# Editing a minibinder against a CinA C-terminal domain protein

The binder covers an exposed strand and neighbouring helices of its target, a CinA C-terminal domain-containing protein from Planctomycetia. This surface combines a hydrophobic patch with acidic and basic side chains, and the 65-residue minibinder meets it with four strands. All structures and binding effects here are computed, not measured.

Target sequence: MDHDETSGSGDAADGAEILNHLRNSGQQLVLAESCTAGLIAATLAETPGMSQHLCGSLVVYQIPSKLCWLGLPTGTVTESNVVSRETAERMAEGALRQTPHATLAVAITGHLGPGAPPELDGTAWVSILFRGGQAECHQLRLSADTVSSSISLRIQRQRQAVRRTLDLLLASLQSAAEPR

Starting binder: SSYSFESESIDKDGNPVYKYVFVSRFPDEKGKGTYTIRIIISITEDKDGKLSVKVRVSEYYRPNN

Each step edits the template, meaning the best binder so far.

## Step 1

After Glu8 to Asp and Ser9 to Gln, the predicted interface is much less stable. In the template, Glu8 pairs backbones with target Gln139 and forms a salt bridge with target Arg141, while Ser9 rests against target His138. The variant cannot be placed reliably, so the cause is unclear.

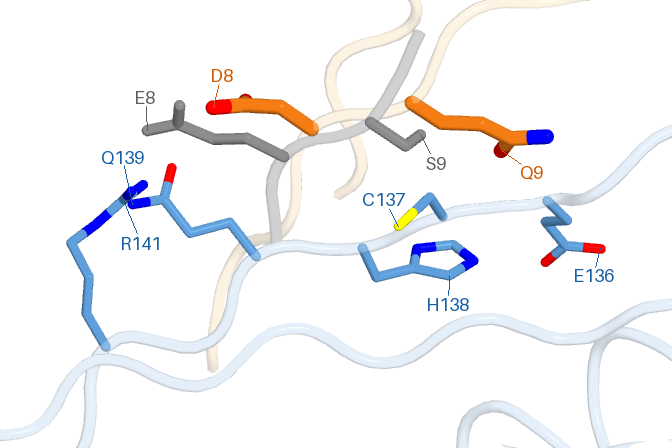
Glu8 to Asp and Ser9 to Gln near target His138, Gln139 and Arg141, with old side chains gray, new ones orange and target residues blue. Here and below, any dashes link polar atoms that lie close in one sampled model; the text follows the consensus of the predictions, so the two can differ.

## Step 2

Against the template, Val23 to Ile and Arg25 to Lys are predicted to make a poorer binder. Val23 only grazes target Asp167, whereas Arg25 pairs with target Asp14. The variant's position is uncertain. Lysine keeps the charge but may miss arginine's reach and hydrogen-bonding geometry.

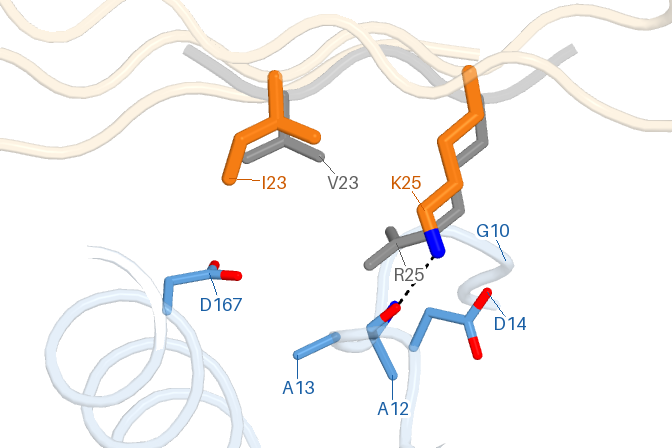
Arg25 to Lys and Val23 to Ile near target Asp14 and Asp167.

## Step 3

Modelling estimates that Tyr3 to Arg and Ser9 to Val greatly diminish binding. Tyr3 lies against target Arg163 and Asp167, hydrogen-bonding to the latter, and Ser9 touches target His138. No dependable complex emerges. The new arginine might be repelled by Arg163, though valine could also contribute.

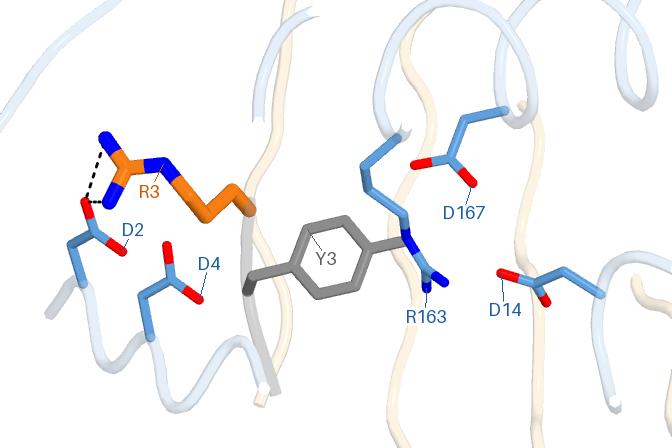
Tyr3 to Arg near target Arg163 and Asp167.

## Step 4

Following Lys12 to Tyr and Arg56 to Tyr, predicted binding is sharply reduced. Lys12, in a loop, only brushes target Gln134, while Arg56 on the fourth strand forms a salt bridge with target Glu178. The variant has no clear placement, perhaps because neutral tyrosine cannot replace that charge pair.

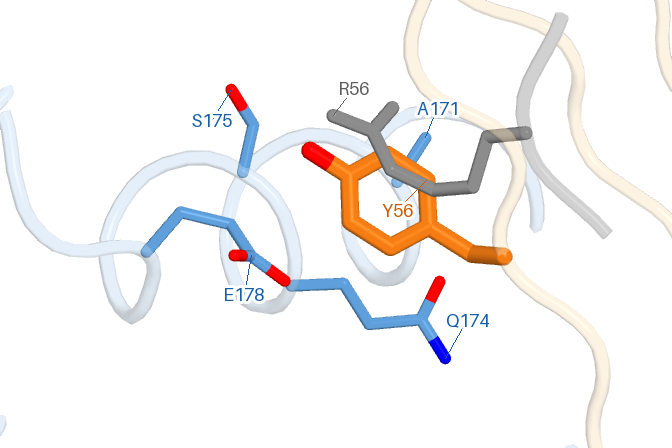
Arg56 to Tyr near target Ser175 and Glu178.

## Step 5

The modelled interface after Phe5 to Lys and Ile40 to Val is far less stable. Phe5, on the first strand, nestles among target Leu140, Arg164, Asp167 and Leu168, and Ile40 covers target Ala171. The new contacts are unresolved, but burying a charge beside leucines is probably costly, and valine offers less packing surface.

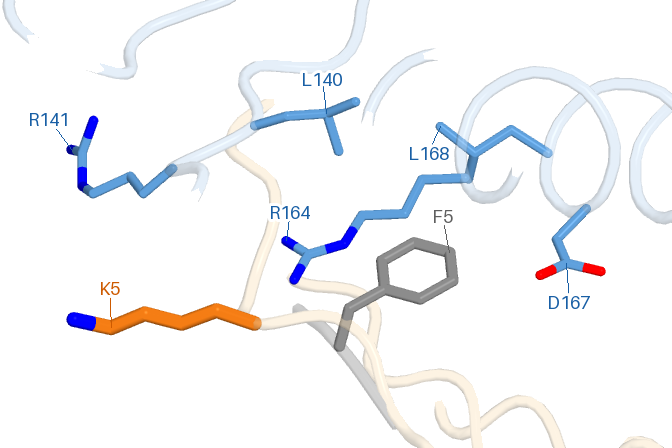
Phe5 to Lys, overlaid on the template's pose, near target Leu140, Arg164 and Leu168.

## Step 6

Phe5 to Tyr and Arg38 to His are predicted to leave a much poorer binder. From the third strand, Arg38 forms salt bridges with target Asp14, Glu17 and Asp167, which a shorter, mostly neutral histidine is unlikely to sustain. Tyrosine's hydroxyl may also fit poorly in the hydrophobic patch. No trustworthy structure separates these possibilities.

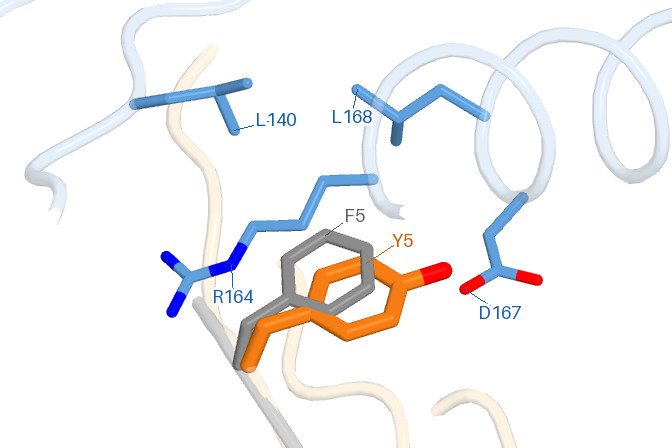
Phe5 to Tyr, overlaid on the template's pose, near target Leu140 and Leu168.

## Step 7

By the model's estimate, Tyr3 to Glu and Phe5 to His weaken binding severely. Both original rings lean on the target helix carrying Asp167. The variant does not dock convincingly. Glutamate may repel that aspartate, and histidine is more polar than the phenylalanine it replaces.

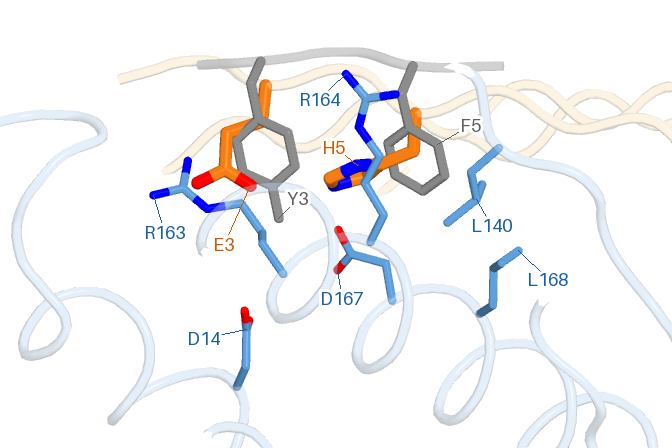
Phe5 to His and Tyr3 to Glu, overlaid on the template's pose, near target Leu140, Arg163 and Asp167.

## Step 8

With Tyr3 to Lys and Val23 to Leu, computed binding falls steeply. Lysine could in principle pair with target Asp167, as Tyr3 does through its hydrogen bond, yet no reliable arrangement appears. Since Val23 contributes little contact, losing the ring is the likelier explanation.

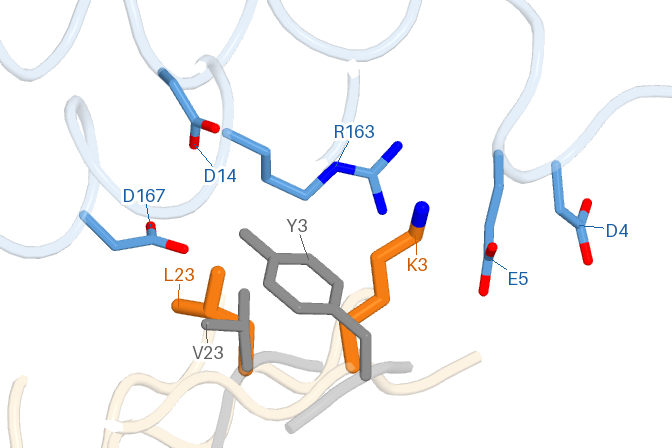
Tyr3 to Lys and Val23 to Leu, overlaid on the template's pose, near target Arg163 and Asp167.

## Step 9

After Phe5 to Gln and Arg25 to Met, the interface is expected to be much less stable. The edits remove both the ring beside the target's leucines and a charge facing target Asp14. Either loss could explain why the variant's placement is uncertain.

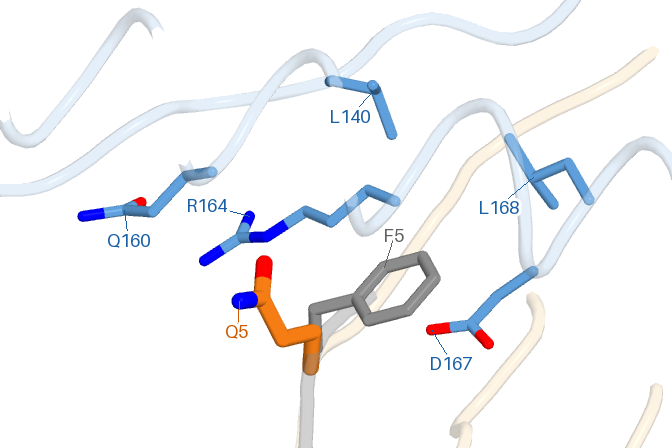
Phe5 to Gln, overlaid on the template's pose, near target Leu140, Arg164 and Leu168.

## Step 10

Val21 to Lys and Arg25 to Gln, both on the second strand, are predicted to give a far poorer binder. Val21 hardly reaches target Asp167, and glutamine cannot reproduce Arg25's salt bridge to target Asp14. Without a credible complex, that lost bridge is only a suspected cause. The starting design remains the template.

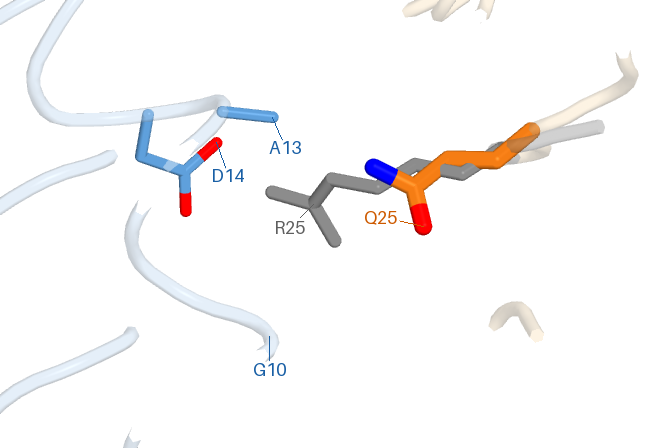
Arg25 to Gln, overlaid on the template's pose, near target Gly10, Ala13 and Asp14.

## Step 11

Modelling estimates that Glu8 to Lys and Arg62 to Leu greatly boost binding. Lys8 gives up the salt bridge to target Arg141 but keeps the backbone hydrogen bond to Gln139. Leu62 still lies against target Ala12 and Ala13, without arginine's hydrogen bond to the Ala12 backbone or its contact with Ala16. Binder Ser1 also gains packing and a hydrogen bond with target Asp4.

Leucine may better suit this alanine-rich helix face, although neither edit is tested alone. Both are carried into the template.

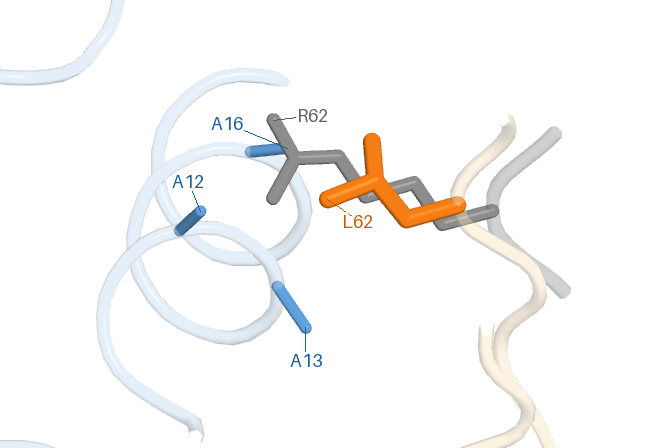
Arg62 to Leu near target Ala12, Ala13 and Ala16.

## Step 12

Following Lys19 to Arg and Ile40 to Glu, predicted binding is reduced. Position 19 trades contact with target His138 for a salt bridge to Glu136, and Glu40 scarcely reaches target Ala171. Among gains and losses elsewhere, binder Ser7 stops packing against His138, as does Ser1 against target Asp4. The new charge pair may not repay the lost packing.

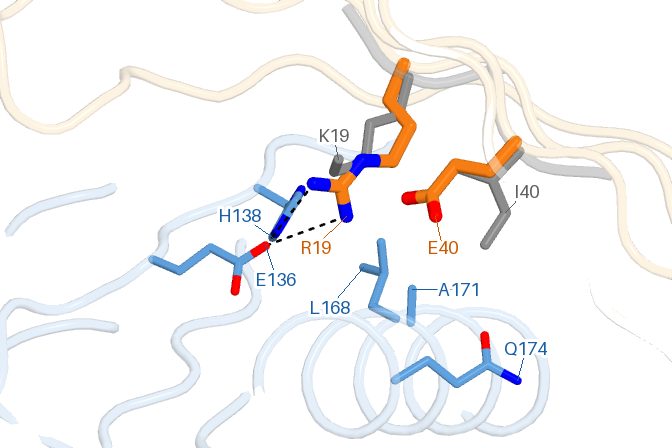
Lys19 to Arg and Ile40 to Glu near target Glu136, His138 and Ala171.

## Step 13

The computed interface after Ser2 to Gly and Glu6 to Tyr is far less stable. Before and after, position 2 only skims the target's N-terminus, and position 6 its Gln139 and Leu140. Packing is lost between binder Ser1 and target Asp4, and between binder Arg56 and target Glu178. These contacts hardly explain so large a drop, though glycine may loosen the first strand.

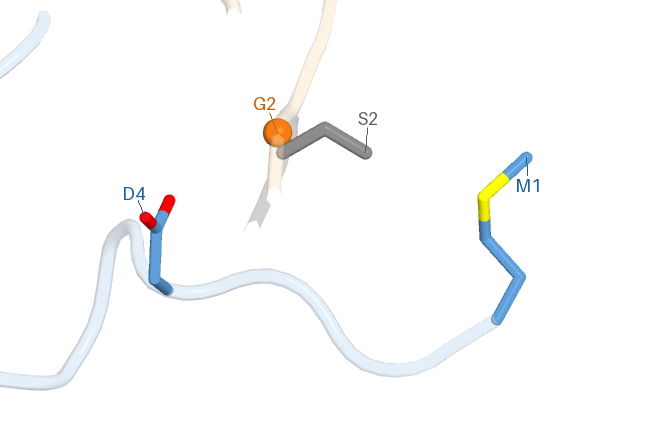
Ser2 to Gly near target Met1 and Asp4.

## Step 14

Against the template from step 11, Ser9 to Met and Ile39 to Val are predicted to make a better binder. Met9 keeps serine's contact with target His138 and extends to Glu136, while position 39 has no consistent target contact in either form. The longer side chain plausibly helps by covering more of the target strand. Both edits join the template.

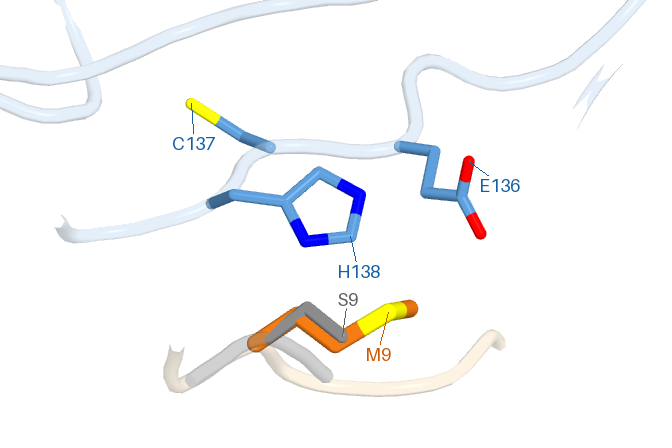
Ser9 to Met near target Glu136, Cys137 and His138.

## Step 15

The model estimates that Met9 to Ser and Thr36 to Phe greatly diminish binding. Met9 spans target Glu136 and His138, Thr36 just brushes target Ala13, and the variant cannot be positioned with confidence. Earlier templates dock with Ser9, so the bulky Phe36 may well share the blame. Neither edit is kept.

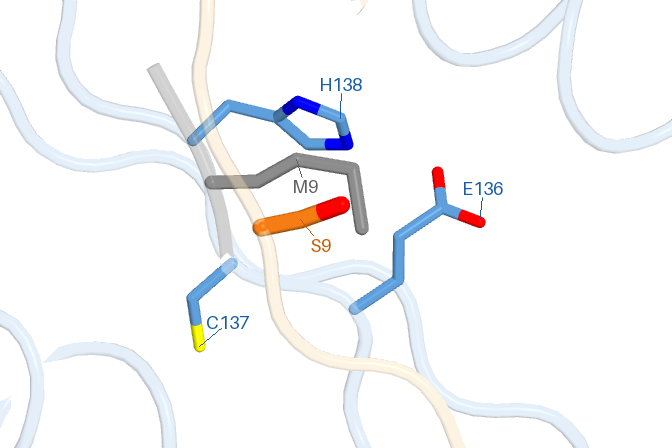
Met9 to Ser near target Glu136, Cys137 and His138.

## The resulting design

The best design comes from step 14 and carries Glu8 to Lys, Ser9 to Met, Ile39 to Val and Arg62 to Leu. Its interface is modelled with confidence, and it is predicted to bind far better than the starting design.

Final binder: SSYSFESKMIDKDGNPVYKYVFVSRFPDEKGKGTYTIRVIISITEDKDGKLSVKVRVSEYYLPNN

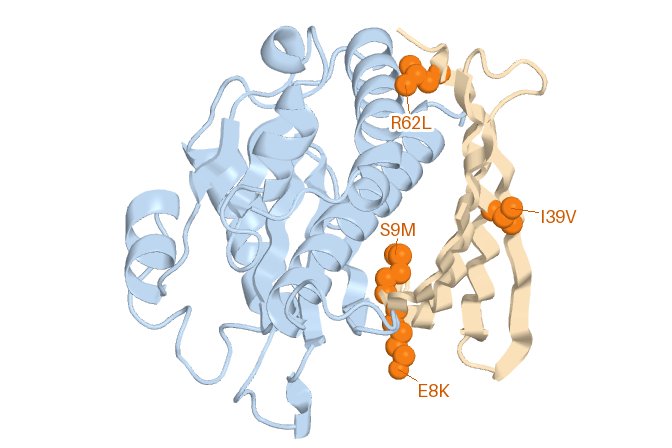
The final complex, with the target pale blue, the binder pale orange and side chains that differ from the start as orange spheres.

## What this target wants

The predictions favor a first strand that pairs with target Gln139 through the backbone at position 8 and presents aromatic side chains: Tyr3 toward target Arg163 and Asp167, and Phe5 toward target Leu140 and Leu168. They also favor binder arginines at 25, 38 and 56 facing the target's acidic residues, and hydrophobic side chains at 9, 40 and 62. Binder Tyr60, never edited, covers target Ala16 and Glu17.

Because the edits come in pairs, these preferences are inferences. They argue against polar replacements for Phe5, charges at 3 or 40, and replacing those arginines, and more tentatively against glycine at 2 or bulky rings at 6 and 36.